The target is the GatB/YqeY domain-containing protein from Gemmatimonadota, with this sequence: MRSQARSGSASSMPLSGKTAAGHGRHVPPDPSLADTLQAALATSRKAQEKDRTLLLGTLLAEVKNRRIELRRDLTEDEVIDVFRKAIKIRDDAAGQYEQGRRPELAEKERAEIKIIESFLPPPPAPEEIRAVVRQVVASGATDLGRVMGQVMPQFKGRVDGRVINRIVREELEAR
The starting binder is a nanobody, and both chains are numbered sequentially from their first residue: QVQLQESGGGLVQPGGSLRLSCAASGTYFFIYQGGWYRQAPGKERELVASIIGRIAQIYAESVEGRFTISRDNVKNTLYLQMNSLKPEDTAMYYCRDAETKSWGQGTQVTVSS

Modelled complex:
């Protein structure tokens, strides 16, 4: 168990795995996303935020389950993927609740999505997307489908595909 | 290249407040995980507070309840609000961007009666 700053009031904060290499002994490592999730969970327990505590506990359990499956610690990207999967599941459920005329349950799913999103990177700026599109077009992809197929994976669901599609169309038409 | 510039340090009496700022610059740069660290003379640099994603935060036990980290995504600026300052908070405070592994030059905070 790691030493960490106490939450609620504060979290006890362990030094990350960088100290295990012996080269970060004089500078503490950056906290991991998993450390941050664990601290947020402790804070929500102290604040008696029942729904938030349940959600954050579920996420931490999923991270731990993934570690067991892989038999190694997760990378930061792999933890982010757990969070993105949790969002996808809830987005699908919200859609089903709306089809079933249960908007109050859809709203609950969306509230949980917002909490999970608070741990994730912001969506990329349009200029970042355009730069990637220009690189792909410069490499020889000249039709919408090929460009989309090469651009979409680079953003890993950080941005709606319709936004990327619009930018790709704009860049192809500007030629 | 990202450049980090701290400001807002100074001399303050015990019980006082200061707000540190860290401006980040660079084309398309955005601080995803930012932190404030501090180093007192003769001591190792230690984490004070970290923010990841949009609002998730971790604090050192010694500053919990007194310090608040925040970020303004429009200005690409990281803040540390320091309230109820104590002499043991005296240190050089450094801004950290974890993704680029960048440090600012530091800003001095001195809490003295």
């Amino acid at each position: 168990m790691r030493s960490q700053a106490r939450s609620g009031s504060a979290s006890s904060m362990p030094l990350s795995g960088k100290t295990a290499a012996g080269h970060g002994r004089h500078v503490p490592p950056d906290p991991s996303l998993a450390d941050t999730l664990q601290a947020a969970l402790a804070t929500s327990r102290k604040a008696q935020e029942k729904d938030r505590t349940l959600l954050l506990g579920t996420l931490l359990a999923e991270v731990k389950n993934r570690r067991i499956e892989l038999r190694r610690d997760l990378t930061e990207d792999e933890v982010i993927d757990v969070f993105r999967k949790a969002i996808k599941i809830r987005d699908d459920a919200a859609g089903q609740y709306e089809q079933g005329r249960r908007p109050e349950l859809a709203e609950k799913e969306r509230a949980e999505i917002k909490i999970i999103e608070s741990f994730l990177p912001p969506p990329p700026a349009p200029e970042e997307i355009r730069a990637v599109v220009r690189q792909v077009v410069a490499s020889g992809a000249t039709d919408l489908g090929r460009v989309m197929g090469q651009v979409m994976p680079q953003f890993k669901g950080r941005v709606d595909g319709r936004v990327i599609n619009r930018i790709v169309r704009e860049e192809l038409e500007a030629r | 290249q990202v450049q980090l510039q701290e400001s807002g340090g100074g001399l303050v009496q015990p019980g006082g407040s200061l707000r540190l700022s860290c401006a980040a610059s660079g084309t398309y740069f955005f601080i995803y995980q930012g932190g404030w660290y501090r180093q007192a003379p003769g001591k190792e640099r230690e984490l004070v507070a970290s923010i990841i994603g949009r609002i998730a935060q971790i604090y050192a036990e010694s500053v919990e309840g007194r310090f608040t980290i925040s970020r303004d995504n429009v200005k690409n600026t990281l803040y540390l609000q320091m309230n109820s300052l104590k002499p043991e908070d005296t240190a050089m405070y450094y801004c950290r961007d974890a993704e680029t592994k960048s440090w600012g030059q530091g800003t001095q905070v001195t809490v003295s009666s």
Every structure, contact and binding outcome described here was computed from structural models; none was measured.

Trial 1 combined two mutations, valine in place of Tyr32 in CDR1 and leucine in place of Arg96 in CDR3. Together they were predicted to be deleterious, so the parent sequence stayed as it was. Tyr32 had lain against the target's Leu120 and Pro121 and had hydrogen-bonded through its side chain to the backbone of the target's Phe119. Arg96 had formed a salt bridge with the target's Asp30. The model gave no reliable placement for either new residue. A likely reason is that neither valine nor leucine can replace the polar interactions of the side chains they displaced, but the trial cannot say which loss mattered more.

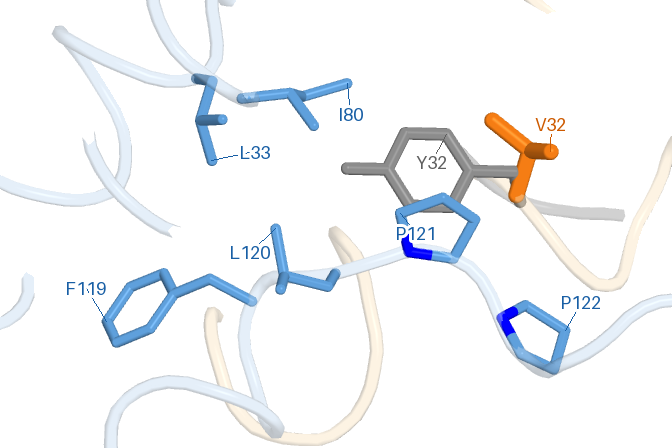
Valine in place of the binder's Tyr32, laid onto the earlier design's pose, with the old side chain in gray, the new one in orange and the target's Leu33, Ile80, Phe119, Leu120, Pro121 and Pro122 in blue. Here and below, any dashes link polar atoms that lie close in one sampled model; some don't hold up in repeat predictions, and the text doesn't count them.

Trial 2 returned to Tyr32 alone, with arginine in its place. This mutation too was predicted to be deleterious, and it was not carried forward. The tyrosine it replaced was the same one, resting on the target's Leu120 and Pro121 and bonded to the backbone of Phe119. Arginine can also form hydrogen bonds, but it brings a positive charge and has no aromatic ring. That may suit this largely nonpolar stretch of the target poorly. The arginine's position was not modelled with confidence, so its actual contacts remain unknown.

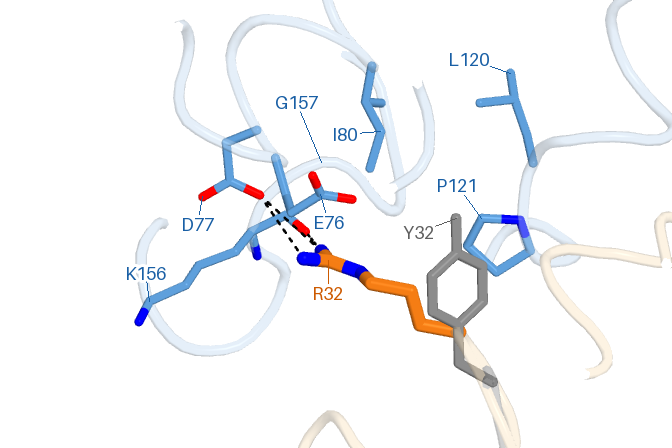
Arginine in place of the binder's Tyr32, shown with the target's Glu76, Asp77, Ile80, Leu120, Pro121, Lys156 and Gly157.

Trial 3 made two mutations in CDR1: serine in place of Tyr28 and arginine in place of Gln33. The pair was predicted to be neutral, and the parent sequence was kept. Tyr28 had only grazed the target's Glu128, and Ser28 made no lasting contact, so little was at stake there. Gln33 had used its side chain to hydrogen-bond to the backbone of the target's Pro31. Arg33 kept that bond and added a salt bridge with the target's Glu76. The opposite charges match well, yet the extra contact brought no predicted gain overall, perhaps because a salt bridge at a surface must repay the cost of stripping water from both partners.

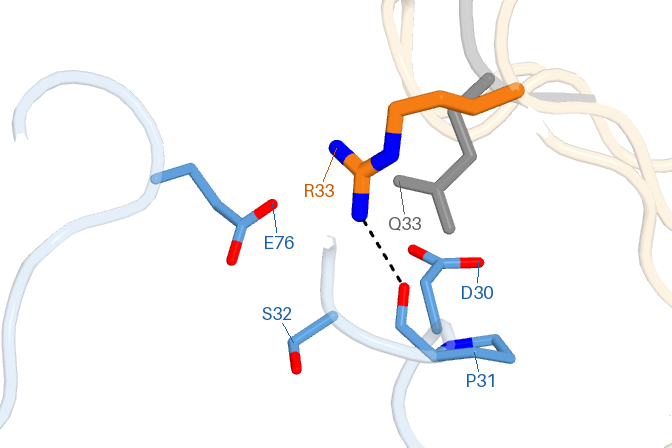
Arginine in place of the binder's Gln33, shown with the target's Asp30, Pro31, Ser32 and Glu76.

Trial 4 tested a single mutation in CDR2, leucine in place of Ile58. It was predicted to be strongly beneficial, and Leu58 joined the parent sequence. Ile58 had touched the target's Met13, Pro31, Asp35, Thr36 and Ala39. Leu58 kept the last three, while the contacts with Met13 and Pro31 disappeared as the whole pose shifted. The contact list therefore got shorter while the prediction improved, and the contacts alone do not explain the result. The two side chains are equally large and greasy but branch at different points, so a better fit of shape is a reasonable guess.

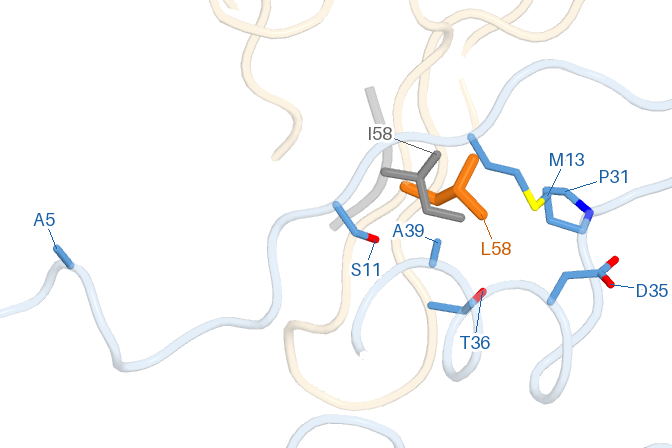
Leucine in place of the binder's Ile58, shown with the target's Ala5, Ser11, Met13, Pro31, Asp35, Thr36 and Ala39.

Trial 5 paired alanine in place of Gly53, in CDR2, with tyrosine in place of Arg96, in CDR3. The prediction was strongly deleterious, and both mutations were dropped. Gly53 had sat lightly against the target's Ser118, Phe119, Leu120 and Pro121, while Arg96 had held its salt bridge with Asp30. Neither replacement was placed with confidence. Tyrosine has no positive charge to offer Asp30, which probably hurt. Alanine is only slightly bigger than glycine, but it may have been unwelcome in a tight spot. The two effects cannot be separated here.

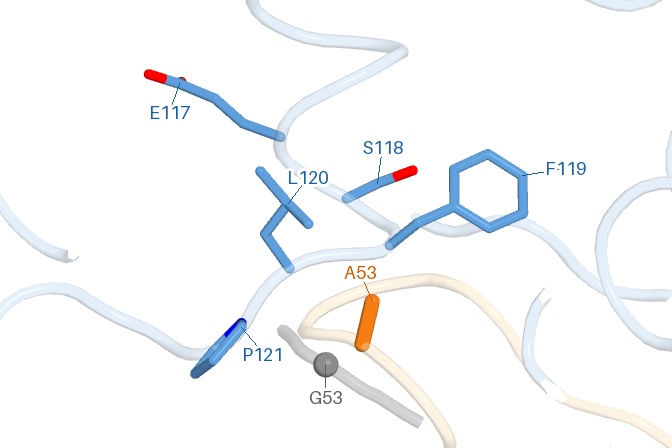
Alanine in place of the binder's Gly53, laid onto the earlier design's pose, with the target's Glu117, Ser118, Phe119, Leu120 and Pro121.

Trial 6 put asparagine in place of Tyr32 in CDR1 and glycine in place of Ile55 in CDR2. As a pair they were predicted to be beneficial, and both entered the parent sequence. In the pose adopted after trial 4, Tyr32 lay against the target's Ile80 and Pro121 and no longer bonded to Phe119. Asn32 kept only a slight contact with Pro121. Ile55 had covered the target's Ser7, Gly8 and Ser118. Gly55 gave up that packing but kept the backbone-to-backbone hydrogen bond with Ser118. The pose shifted again, and the binder's Leu58 regained contact with the target's Pro31. Smaller side chains may have allowed that adjustment, though the trial does not show which mutation helped.

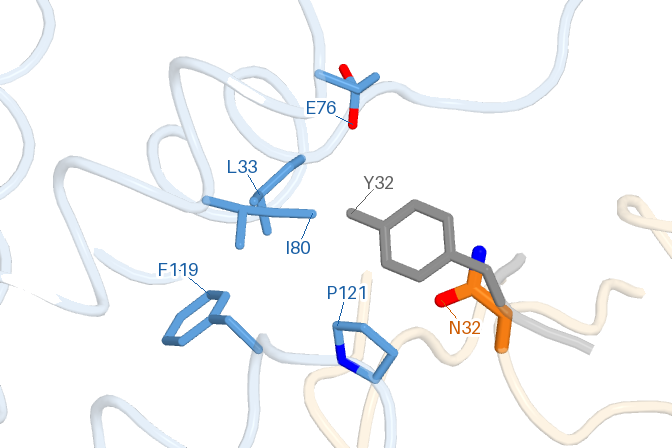
Asparagine in place of the binder's Tyr32, shown with the target's Leu33, Glu76, Ile80, Phe119 and Pro121.

Trial 7 changed one CDR2 residue, with histidine in place of Gln57. The mutation was predicted to be neutral, so glutamine remained in the parent sequence. Gln57 had rested on the target's Ser7. After a shift in the pose, His57 made only a faint contact with the target's Thr36. Losing one contact with a small polar residue apparently cost little, which suggests that Gln57 was not contributing much.

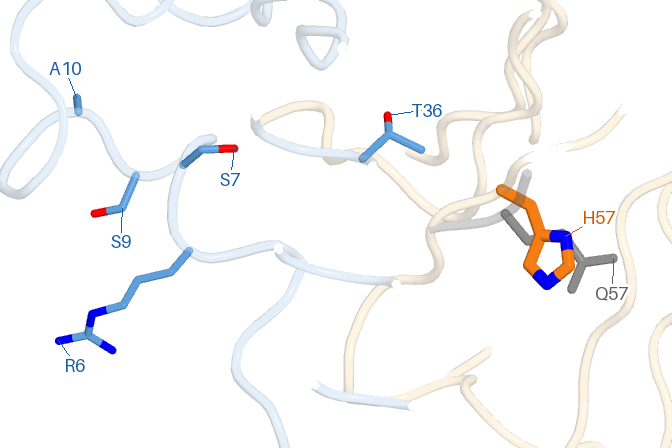
Histidine in place of the binder's Gln57, shown with the target's Arg6, Ser7, Ser9, Ala10 and Thr36.

Trial 8 placed tyrosine at another CDR2 position, in place of Arg54. On its own this mutation was predicted to be deleterious, and Arg54 was retained. The arginine had formed a salt bridge with the target's Glu117, and its side chain had hydrogen-bonded to the backbone of Pro121. Tyr54 lost both, along with packing against Leu120. It still lay against Glu117, Ser118, Pro122 and Pro123, and the backbone-to-backbone bonds with Ser118 and Leu120 survived. The probable reason is the missing positive charge opposite Glu117, which an aromatic ring does not replace.

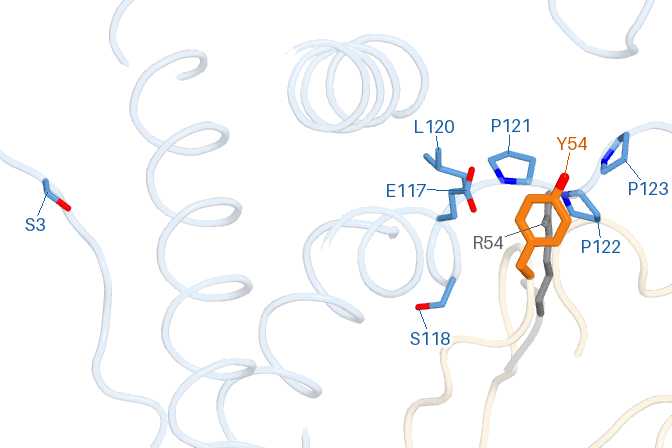
Tyrosine in place of the binder's Arg54, shown with the target's Ser3, Glu117, Ser118, Leu120, Pro121, Pro122 and Pro123.

Trial 9 joined proline in place of Ile31, in CDR1, to threonine in place of Gln57, in CDR2. The combination was predicted to be beneficial, and the parent sequence took on both mutations. Ile31 had packed against the target's Pro122, whereas the binder's new Pro31 only brushed it. Gln57 had touched Ser7, and Thr57 instead came lightly near Thr36 as the pose shifted. Direct contact decreased at both positions, so the contacts do not explain the gain. Proline's rigidity may have steadied CDR1, but that is a guess, and the benefit cannot be assigned to either mutation.

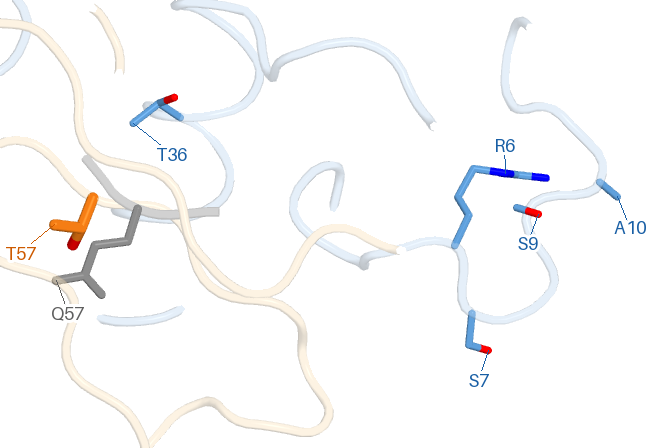
Threonine in place of the binder's Gln57, shown with the target's Arg6, Ser7, Ser9, Ala10 and Thr36.

Trial 10 altered two neighbors in CDR2, with serine in place of Ile52 and leucine in place of Gly53. Their joint effect was predicted to be strongly deleterious, and the parent sequence did not change. Ile52 had packed against the target's Leu33, Thr36 and Phe119, and Gly53 had lightly touched the stretch from Ser118 to Pro121. Neither new side chain had a dependable modelled position. Serine is smaller and polar, so it probably filled the nonpolar site around Leu33 and Phe119 poorly, while leucine added bulk where there had been none. Either change could have done the damage.

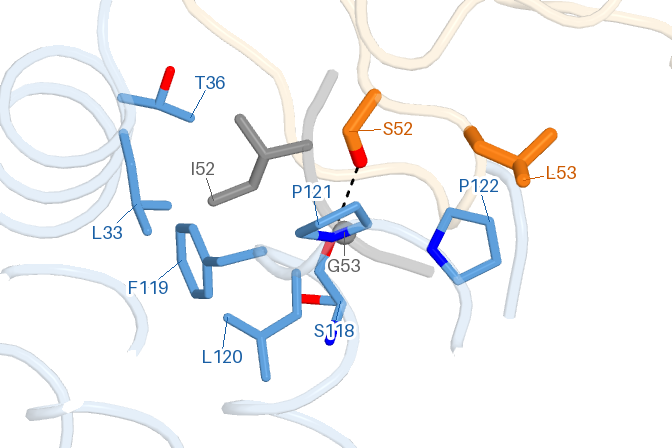
Serine in place of the binder's Ile52 and leucine in place of its Gly53, shown with the target's Leu33, Thr36, Ser118, Phe119, Leu120, Pro121 and Pro122.

Trial 11 brought together asparagine in place of Phe30, in CDR1, and phenylalanine in place of Leu58, in CDR2. Strongly deleterious was the prediction, and neither mutation was kept. Phe30 had packed against the target's Pro122, and Asn30 made no stable contact. Phe58 touched the same target residues as Leu58 had: Pro31, Asp35, Thr36 and Ala39. The visible loss is therefore at position 30, where a small polar side chain replaced a large aromatic one. Still, the bulkier ring at position 58 may also have fitted less well.

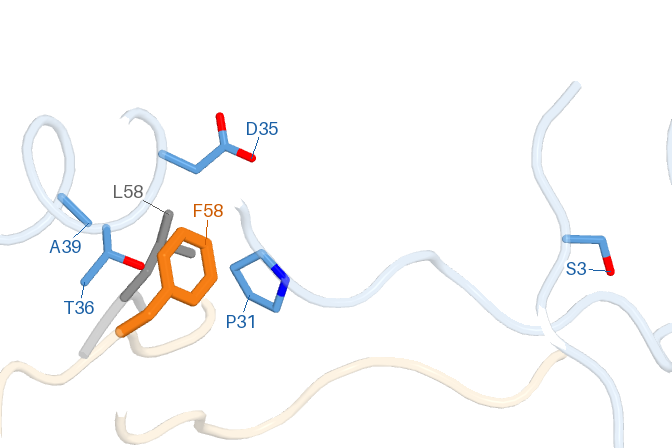
Phenylalanine in place of the binder's Leu58, shown with the target's Ser3, Pro31, Asp35, Thr36 and Ala39.

Trial 12 set phenylalanine in place of the binder's Pro31, in CDR1, and histidine in place of Arg96, in CDR3. These mutations were predicted to be strongly deleterious together, and the parent sequence was left alone. The binder's Pro31 had only brushed the target's Pro122, and Phe31 found no steady contact at all. His96 exchanged the salt bridge with Asp30 for a hydrogen bond. The pose also moved, and the binder's Ile52 lost its packing against the target's Leu33. Histidine is often uncharged near neutral pH, so a weaker attraction to Asp30 is a plausible part of the cause.

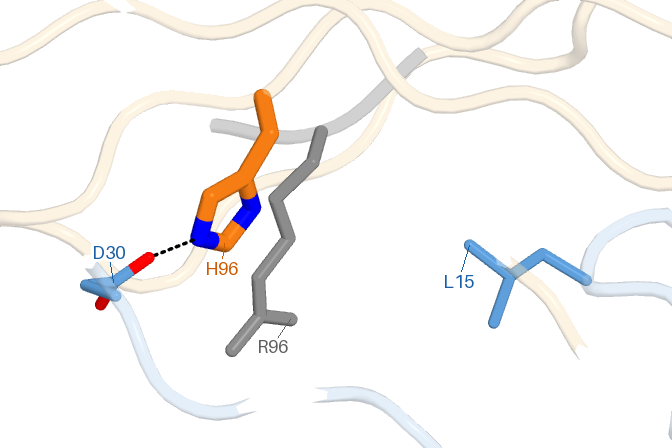
Histidine in place of the binder's Arg96, shown with the target's Leu15 and Asp30.

Trial 13 tried methionine in place of Gln33, in CDR1, alongside tyrosine in place of Thr57, in CDR2. The outcome was predicted to be strongly deleterious, and both positions kept their parent residues. Gln33 had bonded through its side chain to the backbone of the target's Pro31, and Thr57 had lightly touched Thr36. Neither replacement was modelled in a trustworthy position. Methionine's side chain cannot make a comparable hydrogen bond, which probably counted against it, although the much larger Tyr57 may share the blame.

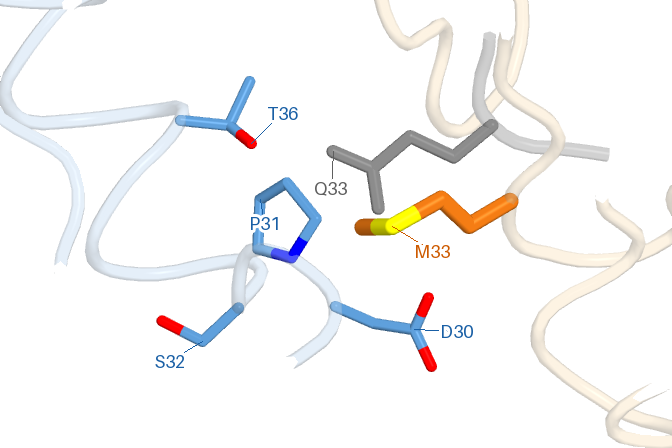
Methionine in place of the binder's Gln33, shown with the target's Asp30, Pro31, Ser32 and Thr36.

Trial 14 used two CDR2 mutations, lysine in place of Arg54 and phenylalanine in place of Leu58. The pair was predicted to be deleterious, and the parent sequence held. Arg54 had by now gained side-chain hydrogen bonds to the backbone of the target's Glu117, Leu120 and Pro121, besides its salt bridge with Glu117. Lys54 preserved the salt bridge and the backbone-to-backbone bonds with Ser118 and Leu120, but lost all three side-chain bonds and the packing against Glu117 and Pro121. Phe58 again matched the contacts of Leu58. Lysine has fewer hydrogen-bonding groups than arginine, which may explain much of the drop, but Phe58 could have contributed.

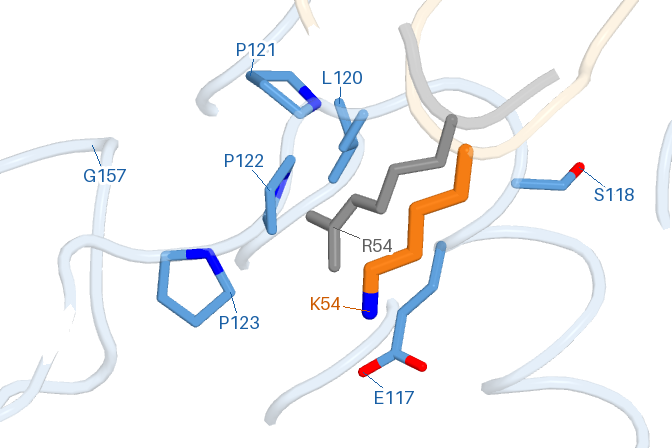
Lysine in place of the binder's Arg54, shown with the target's Glu117, Ser118, Leu120, Pro121, Pro122, Pro123 and Gly157.

Trial 15 introduced alanine in place of the binder's Pro31 and arginine in place of Gln33, both in CDR1. They were predicted to be deleterious in combination, and neither was adopted. Ala31 actually packed more closely against the target's Pro122 than proline had. Arg33 kept the bond to the backbone of the target's Pro31 and again reached Glu76 with a salt bridge. Elsewhere, however, the binder's Arg54 lost its side-chain bond to the backbone of Leu120 and its packing against Pro121. Those losses may outweigh the local gains, but the contacts do not show which mutation caused them.

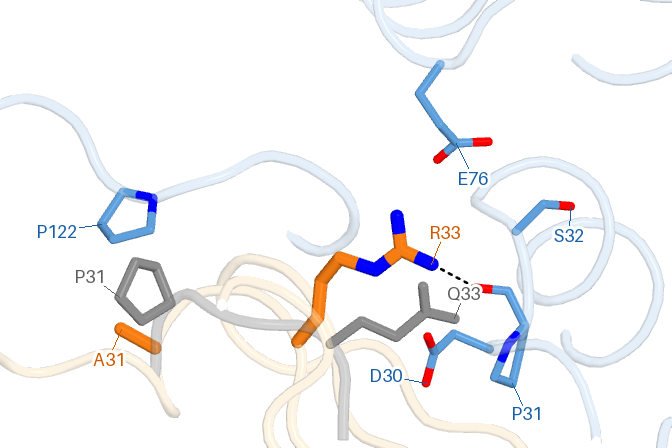
Alanine in place of the binder's Pro31 and arginine in place of its Gln33, shown with the target's Asp30, Pro31, Ser32, Glu76 and Pro122.

The best design overall was the parent sequence as it stood after trial 9, carrying Pro31, Asn32, Gly55, Thr57 and Leu58, and it was predicted to be strongly beneficial relative to the start: QVQLQESGGGLVQPGGSLRLSCAASGTYFFPNQGGWYRQAPGKERELVASIIGRGATLYAESVEGRFTISRDNVKNTLYLQMNSLKPEDTAMYYCRDAETKSWGQGTQVTVSS

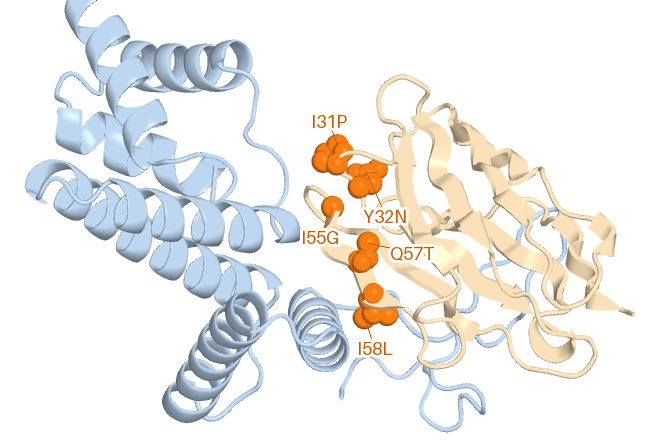
The whole complex of the best design, with the target in pale blue, the binder in pale orange and the side chains that differ from the start as orange spheres.

For this target, the predictions favor a binder that keeps a positive charge at both ends of the interface. Arg54 faces Glu117 and also bonds to the nearby backbone. Tyrosine alone did worse there, and so did lysine, though lysine came with Phe58. Arg96 faces Asp30, and leucine, tyrosine and histidine all accompanied poorer predictions, each alongside a second mutation.

Between those charges, the predictions favor well-fitted nonpolar side chains. Leucine at position 58 has the clearest support, since it was tested alone against isoleucine. Phenylalanine there appeared only in losing pairs, despite equal contacts. Ile52 against Leu33, Thr36 and Phe119, and Phe30 against Pro122, also look worth keeping, though each was tested only in a pair.

Position 33 needs a side chain that can hydrogen-bond to the backbone of the target's Pro31. Glutamine suffices, and the salt bridge that arginine added to Glu76 never brought a predicted gain. Glycine looks safest at position 53, and glycine at 55 keeps its backbone bond without a side chain. At positions 31, 32 and 57, proline, asparagine and threonine arrived in winning pairs while touching the target very little, so their individual value is unproven. What to avoid is losing the charges opposite Glu117 and Asp30, adding bulk at Gly53, and judging a mutation by its number of contacts alone.